Q: What surface does the binder cover?

A: A largely hydrophobic patch, edged with charged residues, on large ribosomal subunit protein uL23 from Bacilli. It spans helices, a strand and the C-terminal tail. All structures and binding changes here are computed predictions, not observations.

Q: The target sequence is: MDARDIIKRPVVTEESTSILDDKKYTFEVDTRATKTQVKYAIEEIFDVKVAKVNVMNYKGKLKRMGRYAGYTNKRRKAIVTVTADSKEIQFFEV

The starting nanobody is: EVQLVESGGGLVQPGGSLRLSCVGSGRNFDFATMGWYRQAPGQEPEFLARINWFGRTKYADSVKGRFTISRDLAKSTVYLQMDYLKPEDTAVYYCNARLPKRGEEAWGQGTQVTVSS

The two are predicted to dock like this:
């Protein structure tokens, strides 16, 4: 699985922005991505060293349409902590 | 490797509007900081606008309030909306992509914008 397939987009909220000073960065990732896949993808994309990856799964809402049922909007997020000696991932650089 | 193709240039009257498009492809395009620059003959290139991969923007003072950069990740496209165009906006406009990896940068071939009566 390619790094582009693993890391979908940053999650930029008031909450995720508040932890940037701790070198913690939040991403939406592929629902099948492992912590190890996320680590290597971030290191390849951003040229940093990753100390820790925490992942969270969101099931979304159950949707029933007659004989069909399933969850919608399944999401997986990862909080990536980079090492203290790594450069910052520049979310605000333009 | 990233490739960029600009479009949307042309001839427009003073006071008019144009929207430039930059379609990107290649590895890690979605994570690039995208920019627009312009160059008139015999002049230095001029920075106009940048947008990072999650939507923060910066504008040159010369175009602030008239130009708007935006991005559609689903279409791999960056736009420059140019309003209230003036003859001094006449130039070749270039799209630029700077990837997060050190030293990786791409430029389009440019699109001509001409503002005259």

How are residues identified?

A: Sequentially along each chain, without antibody numbering. Changed residues are the binder's, and the residues they touch are the target's. Each mutant is built from and compared with the baseline, the best design so far.

Q: Asn28 in CDR1 and Lys101 in CDR3 both graze the target's Ile45. Does Asn28→Gly + Lys101→Asn help or hurt?

A: It is predicted to hurt. No reliable pose emerges to explain why.

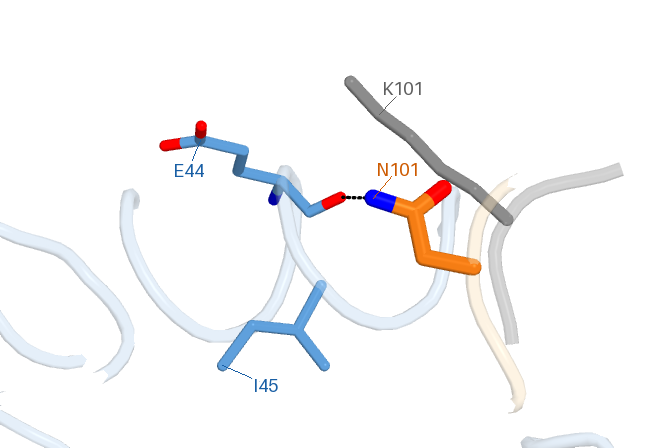
Lys101→Asn near Glu44 and Ile45, with the old side chain gray, the new orange and target residues blue. The close-ups each come from a single predicted structure, whose polar contacts are dashed; the text goes by what most predictions agree on, which may be fewer bonds.

Q: Gly26 in CDR1 brushes Arg4. Is Gly26→Val bad news for binding?

A: Yes, predicted binding falls and the pose is uncertain. The loop may need glycine's backbone freedom.

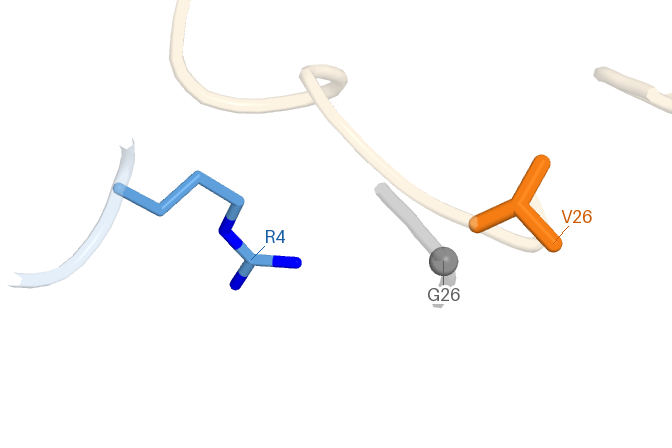
Gly26→Val near Arg4.

Q: In CDR2, Phe54 contacts Pro10, Val12, Phe91 and Phe92, and Thr57 grazes Val94. CDR3's Pro100 rests on Ile45 and Phe46. Does Phe54→Leu + Thr57→Leu + Pro100→Phe compromise binding?

A: Yes, in the prediction. Without a dependable pose, the cause stays unclear.

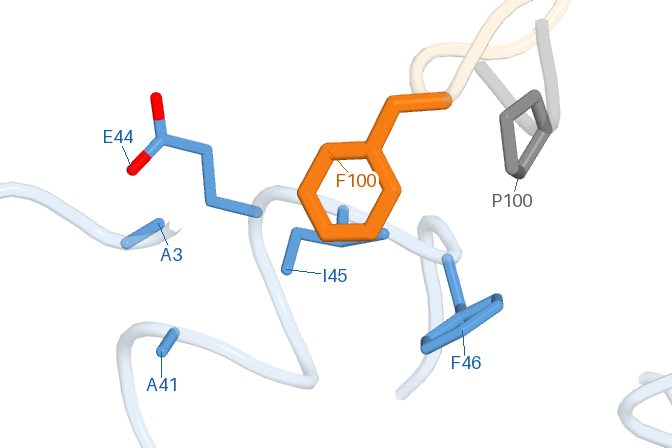
Pro100→Phe, overlaid on the earlier pose, near Ile45 and Phe46.

Q: Asn28 skims Arg4 and Ile45, Thr33 skims Glu93, and Arg56 skims Phe92 and Val94. Is binding impaired by Asn28→Tyr + Thr33→Ile + Arg56→Lys?

A: No, predicted binding is enhanced, making this the baseline. Tyr28 lies against Ala3, Glu44 and Ile45 and hydrogen-bonds to Glu44. Lys56 meets Val94, while Ile33 stays peripheral. Tyrosine's ring and hydroxyl plausibly suit this partly acidic edge, though the credit is shared.

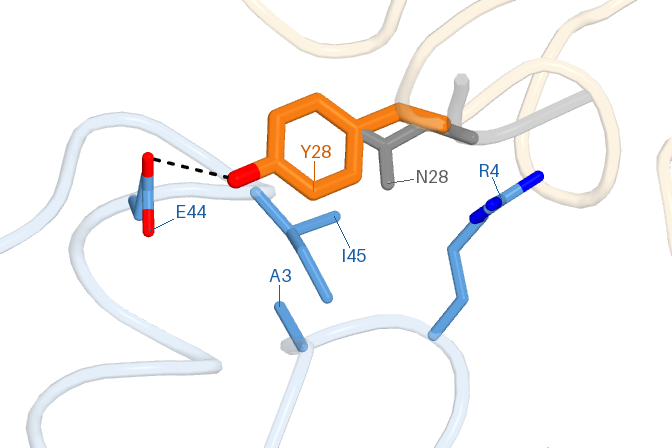
Asn28→Tyr beside Ala3, Arg4, Glu44 and Ile45.

Q: Trp53 in CDR2 contacts the target's Arg9, Pro10, Phe27, Phe46 and Phe91. True or false: Trp53→Met strengthens binding.

A: True, as modelled, and it is carried forward. Met53 touches Pro10, Phe27, Phe46 and Phe92. The binder shifts, bringing its Phe31 onto Arg9 and Pro10 but losing links to Glu44. Flexible methionine may fit among these rings more easily than bulky tryptophan.

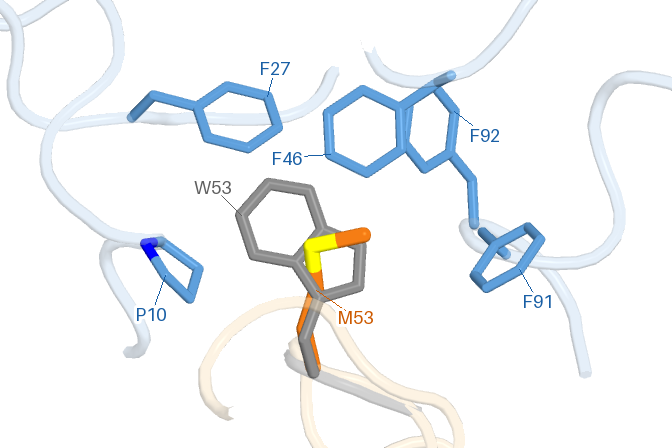
Trp53→Met, with the old binder overlaid on the new pose, near Pro10, Phe46 and Phe92.

Q: Arg50 leans on Val94, and Pro100 on Ile45, Phe46 and Phe91. Does Arg50→Lys + Pro100→Gly help or hurt?

A: It hurts predicted binding. Lys50 keeps Val94, but Gly100 scarcely reaches the target, and the binder's Phe31 loses Ile45. Removing proline's ring probably costs both packing and loop rigidity.

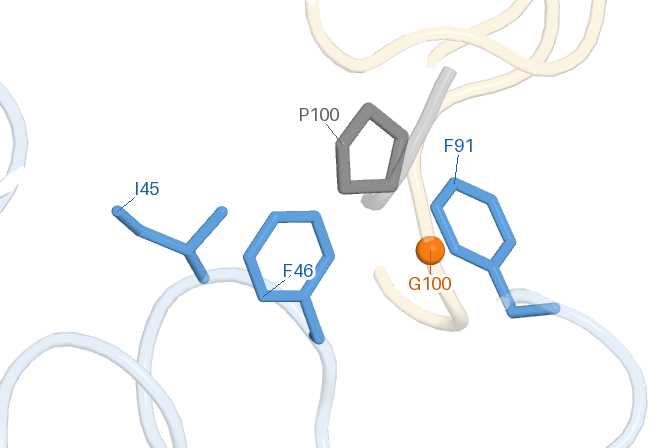
Pro100→Gly near Ile45, Phe46 and Phe91.

Q: Phe54 now touches the target's Pro10, Leu20, Tyr25, Phe27 and Phe92, and Lys58 grazes Val94. Is Phe54→Leu + Lys58→Leu bad news?

A: Yes, weaker binding is expected. In a shifted pose, Leu54 meets Pro10, Val12, Phe91 and Phe92, and Leu58 meets Val94. The binder's Arg27 loses its salt bridge to Asp2, and Phe31 leaves Arg9 and Pro10, which may outweigh the gains.

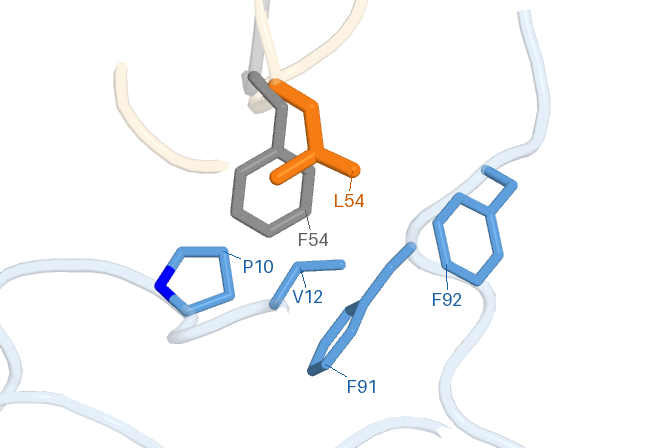
Phe54→Leu, with the old binder overlaid on the new pose, near Pro10, Val12, Phe91 and Phe92.

Q: Lys56 touches Leu20 and Val94 and forms a salt bridge with Asp21. Does Phe54→Leu + Lys56→Asp compromise binding?

A: Yes, according to the prediction. The pose shifts and Leu54 finds those same partners, but Asp56 only grazes Val94. Reversing the charge forfeits the salt bridge, a possible cause.

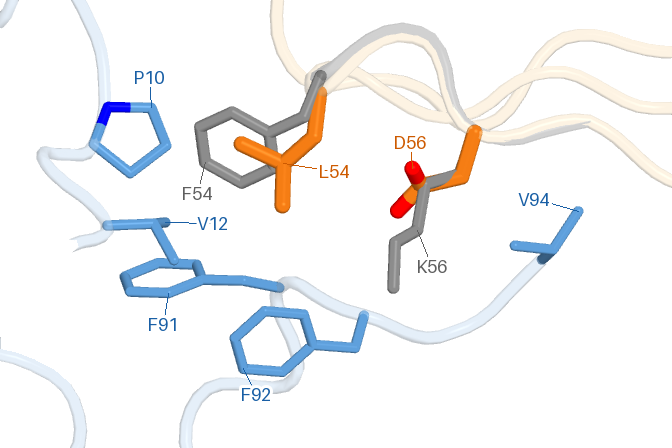
Phe54→Leu + Lys56→Asp, with the old binder overlaid on the new pose, near Pro10, Phe92 and Val94.

Q: The binder's Arg27 pairs with Asp2 and Asp5 and touches Arg4. Is binding impaired by Arg27→Tyr + Phe54→Leu?

A: No, modelled binding improves, and this becomes the baseline. Tyr27 makes no lasting contact, but the pose shifts, Tyr28 regains Ala3 and its Glu44 hydrogen bond, and Leu54 joins Pro10, Val12, Phe91 and Phe92. Leucine also appeared in losing mutants, so its value may depend on the accompanying changes.

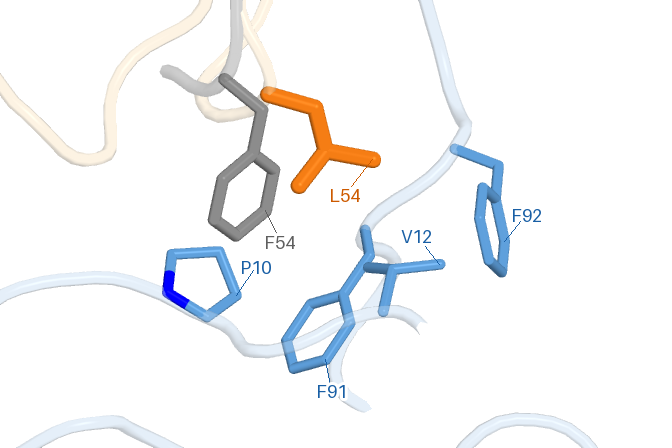
Phe54→Leu, with the old binder overlaid on the new pose, beside Pro10, Val12, Phe91 and Phe92.

Q: Tyr28 covers Ala3, Arg4, Glu44 and Ile45. Phe31 and Pro100 share Ile45 and Phe46, and Phe31 also reaches Ile7. True or false: Tyr28→Leu + Phe31→Val + Pro100→Ile strengthens binding.

A: False; predicted binding drops sharply, with no trustworthy pose. Replacing three rings around Ile45 may spoil the fit despite preserving hydrophobicity.

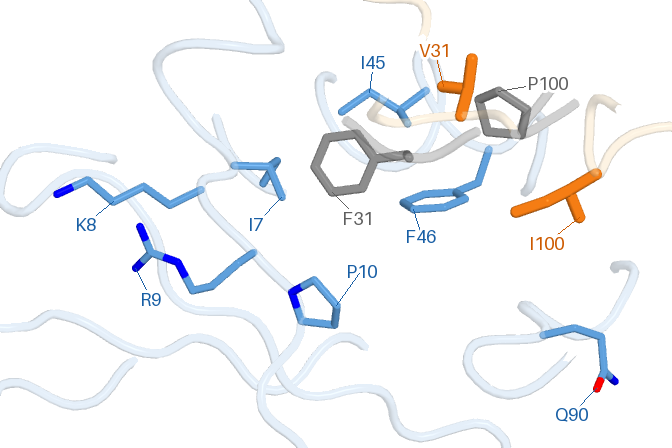
Pro100→Ile + Phe31→Val, overlaid on the earlier pose, near Ile7, Ile45 and Phe46.

Q: Lys56 now just brushes Val94, and Pro100 sits on Ile45 and Phe46. Does Lys56→Trp + Pro100→Phe help or hurt?

A: Neither; predicted binding is about equal, so the baseline stays. Trp56 reaches Phe92. Phe100 keeps Phe46, loses Ile45 and hydrogen-bonds through its backbone to Lys87. Gains and losses may cancel.

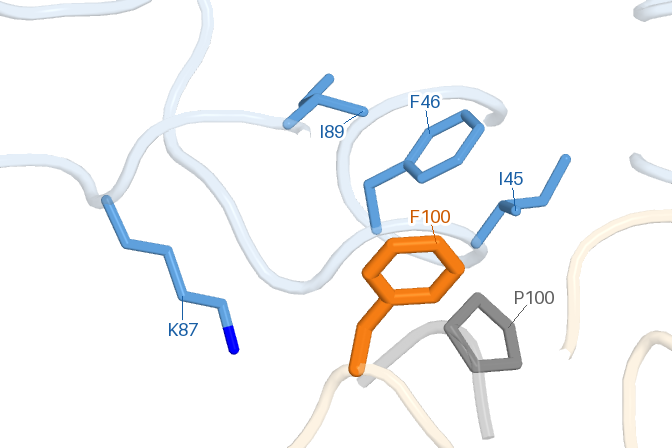
Pro100→Phe near Ile45, Phe46 and Lys87.

Q: Phe31 contacts Ile7, Ile45 and Phe46, and Leu54 contacts Pro10, Val12, Phe91 and Phe92. Is Phe31→Leu + Leu54→Ile bad news?

A: Yes, a large loss is predicted. Ile54 keeps its partners, but Leu31 misses Ile7, Tyr28 loses Glu44, and the binder's Arg102 nears the like-charged Lys87. Leucine may be too small at 31.

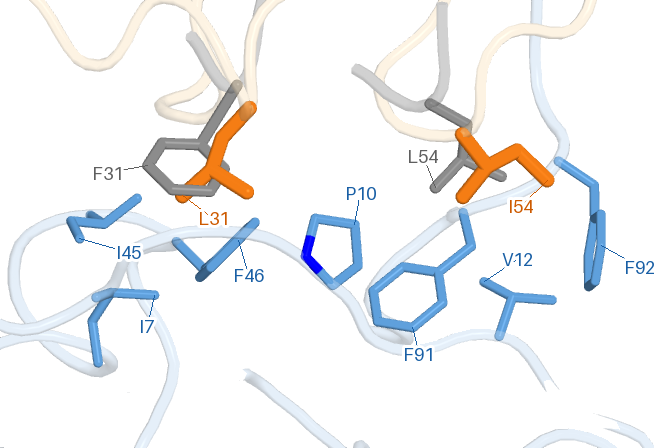
Phe31→Leu + Leu54→Ile near Ile7, Pro10, Ile45 and Phe91.

Q: Tyr28 hydrogen-bonds to Glu44, and Ile33 rests on Glu93. Does Tyr28→Trp + Ile33→His compromise binding?

A: Yes, severely in the prediction, and no pose is convincing. Losing tyrosine's hydroxyl could matter, as could the more polar residue at 33.

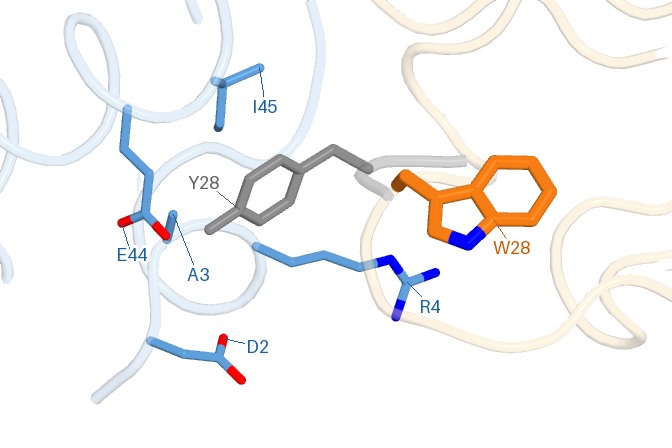
Tyr28→Trp near Ala3, Arg4, Glu44 and Ile45.

Q: Phe31 and Leu54 sit as before, and CDR3's Arg102 skims Lys87 and Gln90. Is binding impaired by Phe31→Tyr + Leu54→Ile + Arg102→Thr?

A: Yes, greatly, as computed. Tyr31 adds a hydrogen bond to Ile7's backbone, Ile54 keeps its partners, and Thr102 loses touch. Tyr28 slips off Ala3 and Arg4, and Pro100 off Ile45. The added hydroxyl may disturb neighboring packing, but this and the other Ile54 mutant both fare badly, so isoleucine's branching is also suspect.

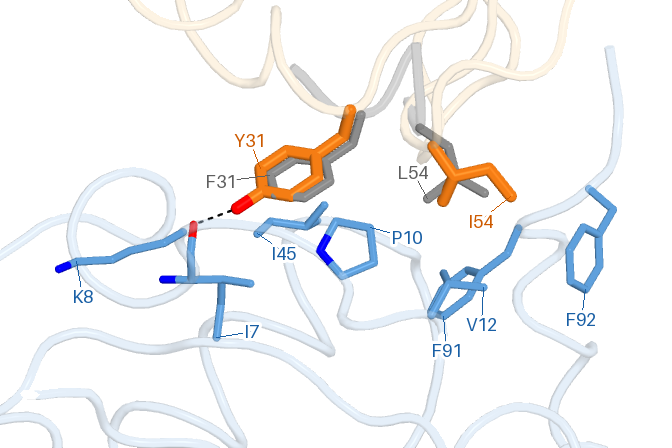
Phe31→Tyr + Leu54→Ile near Ile7, Pro10, Ile45 and Phe91.

Q: Lys56 grazes Val94, and Arg102 grazes Lys87 and Gln90. True or false: Lys56→Ile + Arg102→Pro strengthens binding.

A: True, predicted binding improves, and both changes join the baseline. Ile56 settles on Val94 and Pro102 on Lys87. Together they probably add nonpolar packing and ease repulsion near Lys87.

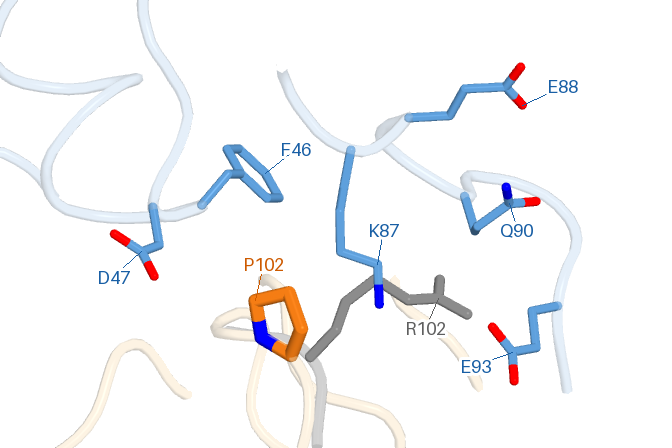
Arg102→Pro near Lys87 and Gln90.

Q: Pro100 still rests on Ile45 and Phe46. Does Pro100→Trp help or hurt?

A: It is expected to hurt badly, and the pose becomes unreliable. Since a Phe100 mutant held level, tryptophan may be too large, or the loop may now depend more on proline.

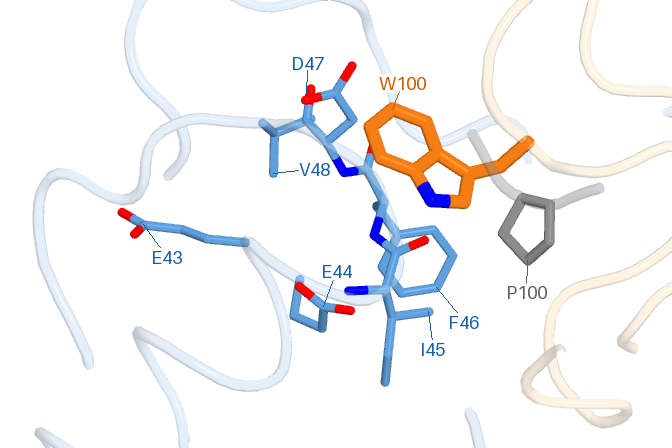
Pro100→Trp, overlaid on the earlier pose, near Ile45, Phe46 and Asp47.

Q: Tyr28 bonds to Glu44, while Asn52 touches Val94 and hydrogen-bonds to the backbone of Phe91 and Glu93. Is Tyr28→Phe + Asn52→Asp bad news?

A: Yes, predicted binding falls steeply, without a credible pose. Both changes remove hydrogen-bond donors, and aspartate brings negative charge toward the acidic tail. Either could be responsible.

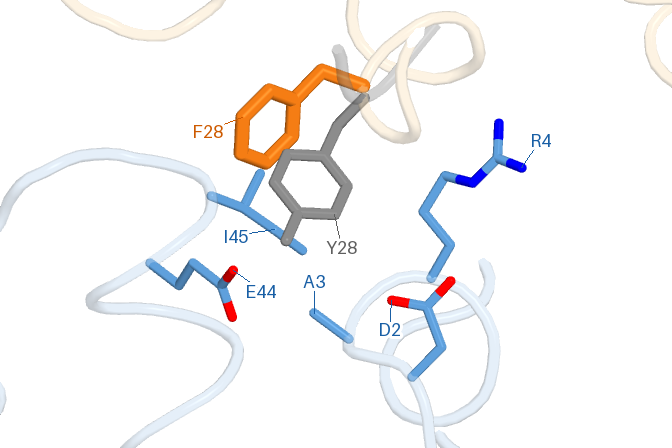
Tyr28→Phe near Arg4, Glu44 and Ile45.

Q: Tyr28 and Leu54 keep their partners, and Met53 touches Pro10, Phe46 and Phe91. Does Tyr28→Val + Met53→Trp + Leu54→Phe compromise binding?

A: Yes, heavily, as modelled. Trp53 adds Ile89 and a hydrogen bond to Phe91's backbone, and Phe54 matches leucine's contacts, but Val28 holds nothing steadily. The larger rings apparently cannot replace that anchor, and may themselves fit less well.

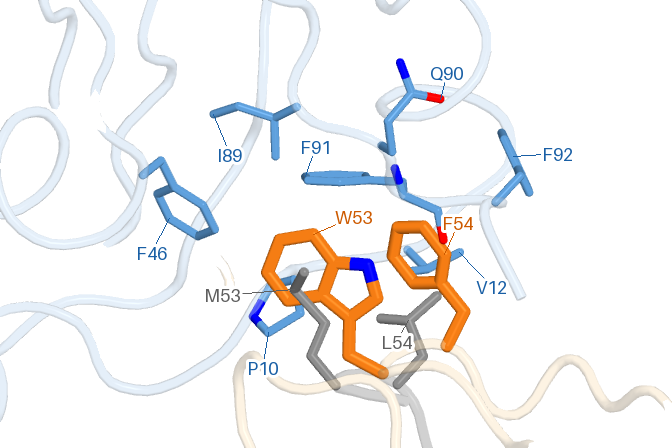
Met53→Trp + Leu54→Phe near Pro10, Ile89, Phe91 and Phe92.

Q: Tyr28 holds Glu44, Ile33 touches Glu93, and Asn52 bonds to the tail's backbone. Is binding impaired by Tyr28→Ala + Ile33→Tyr + Asn52→Asp?

A: Yes, the predicted loss is large and the pose unresolved. Weakening two separate anchors is a plausible cause.

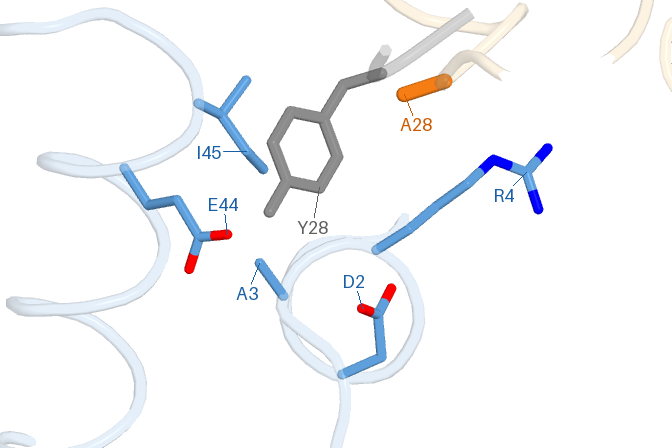
Tyr28→Ala near Ala3, Arg4, Glu44 and Ile45.

Q: Which design is best overall?

A: The one carrying Arg27→Tyr + Asn28→Tyr + Thr33→Ile + Trp53→Met + Phe54→Leu + Arg56→Ile + Arg102→Pro. It is predicted to bind far better than the start, with a confidently modelled interface.

Its sequence is: EVQLVESGGGLVQPGGSLRLSCVGSGYYFDFAIMGWYRQAPGQEPEFLARINMLGITKYADSVKGRFTISRDLAKSTVYLQMDYLKPEDTAVYYCNARLPKPGEEAWGQGTQVTVSS

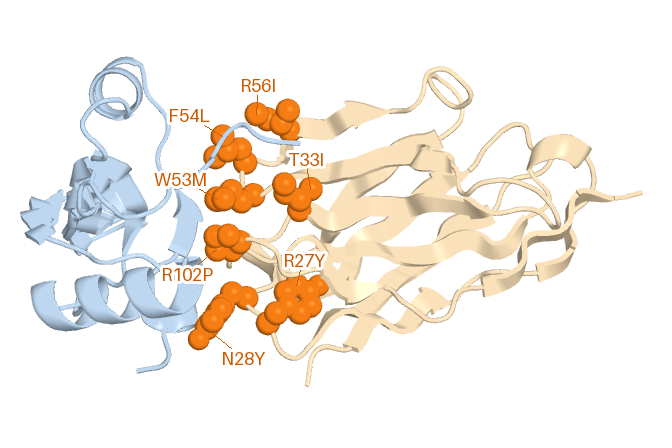
The final complex, with the target pale blue, the binder pale orange and side chains that differ from the start as orange spheres.

Q: What does this target want from a binder?

A: The predictions favor well-fitted hydrophobic side chains supported by a few hydrogen bonds. Around the target's Ile45 and Phe46, that means the binder's Phe31 and Pro100, with Tyr28 bonding to Glu44. Around Pro10 and Phe91, it means medium-sized, flexible Met53 and Leu54. Along the tail, Asn52 and Arg50 bond to the backbone, Ile33 meets Glu93 and Ile56 meets Val94. Uncharged Pro102 suits Lys87, while salt bridges from binder position 27 appear dispensable.

The predictions disfavor valine at 26 and tryptophan at 53 or 100, each assessed alone. With less certainty, because changes came together, they warn against replacing Tyr28 or Phe31, and against aspartate at 52 or 56, isoleucine at 54 and glycine at 100.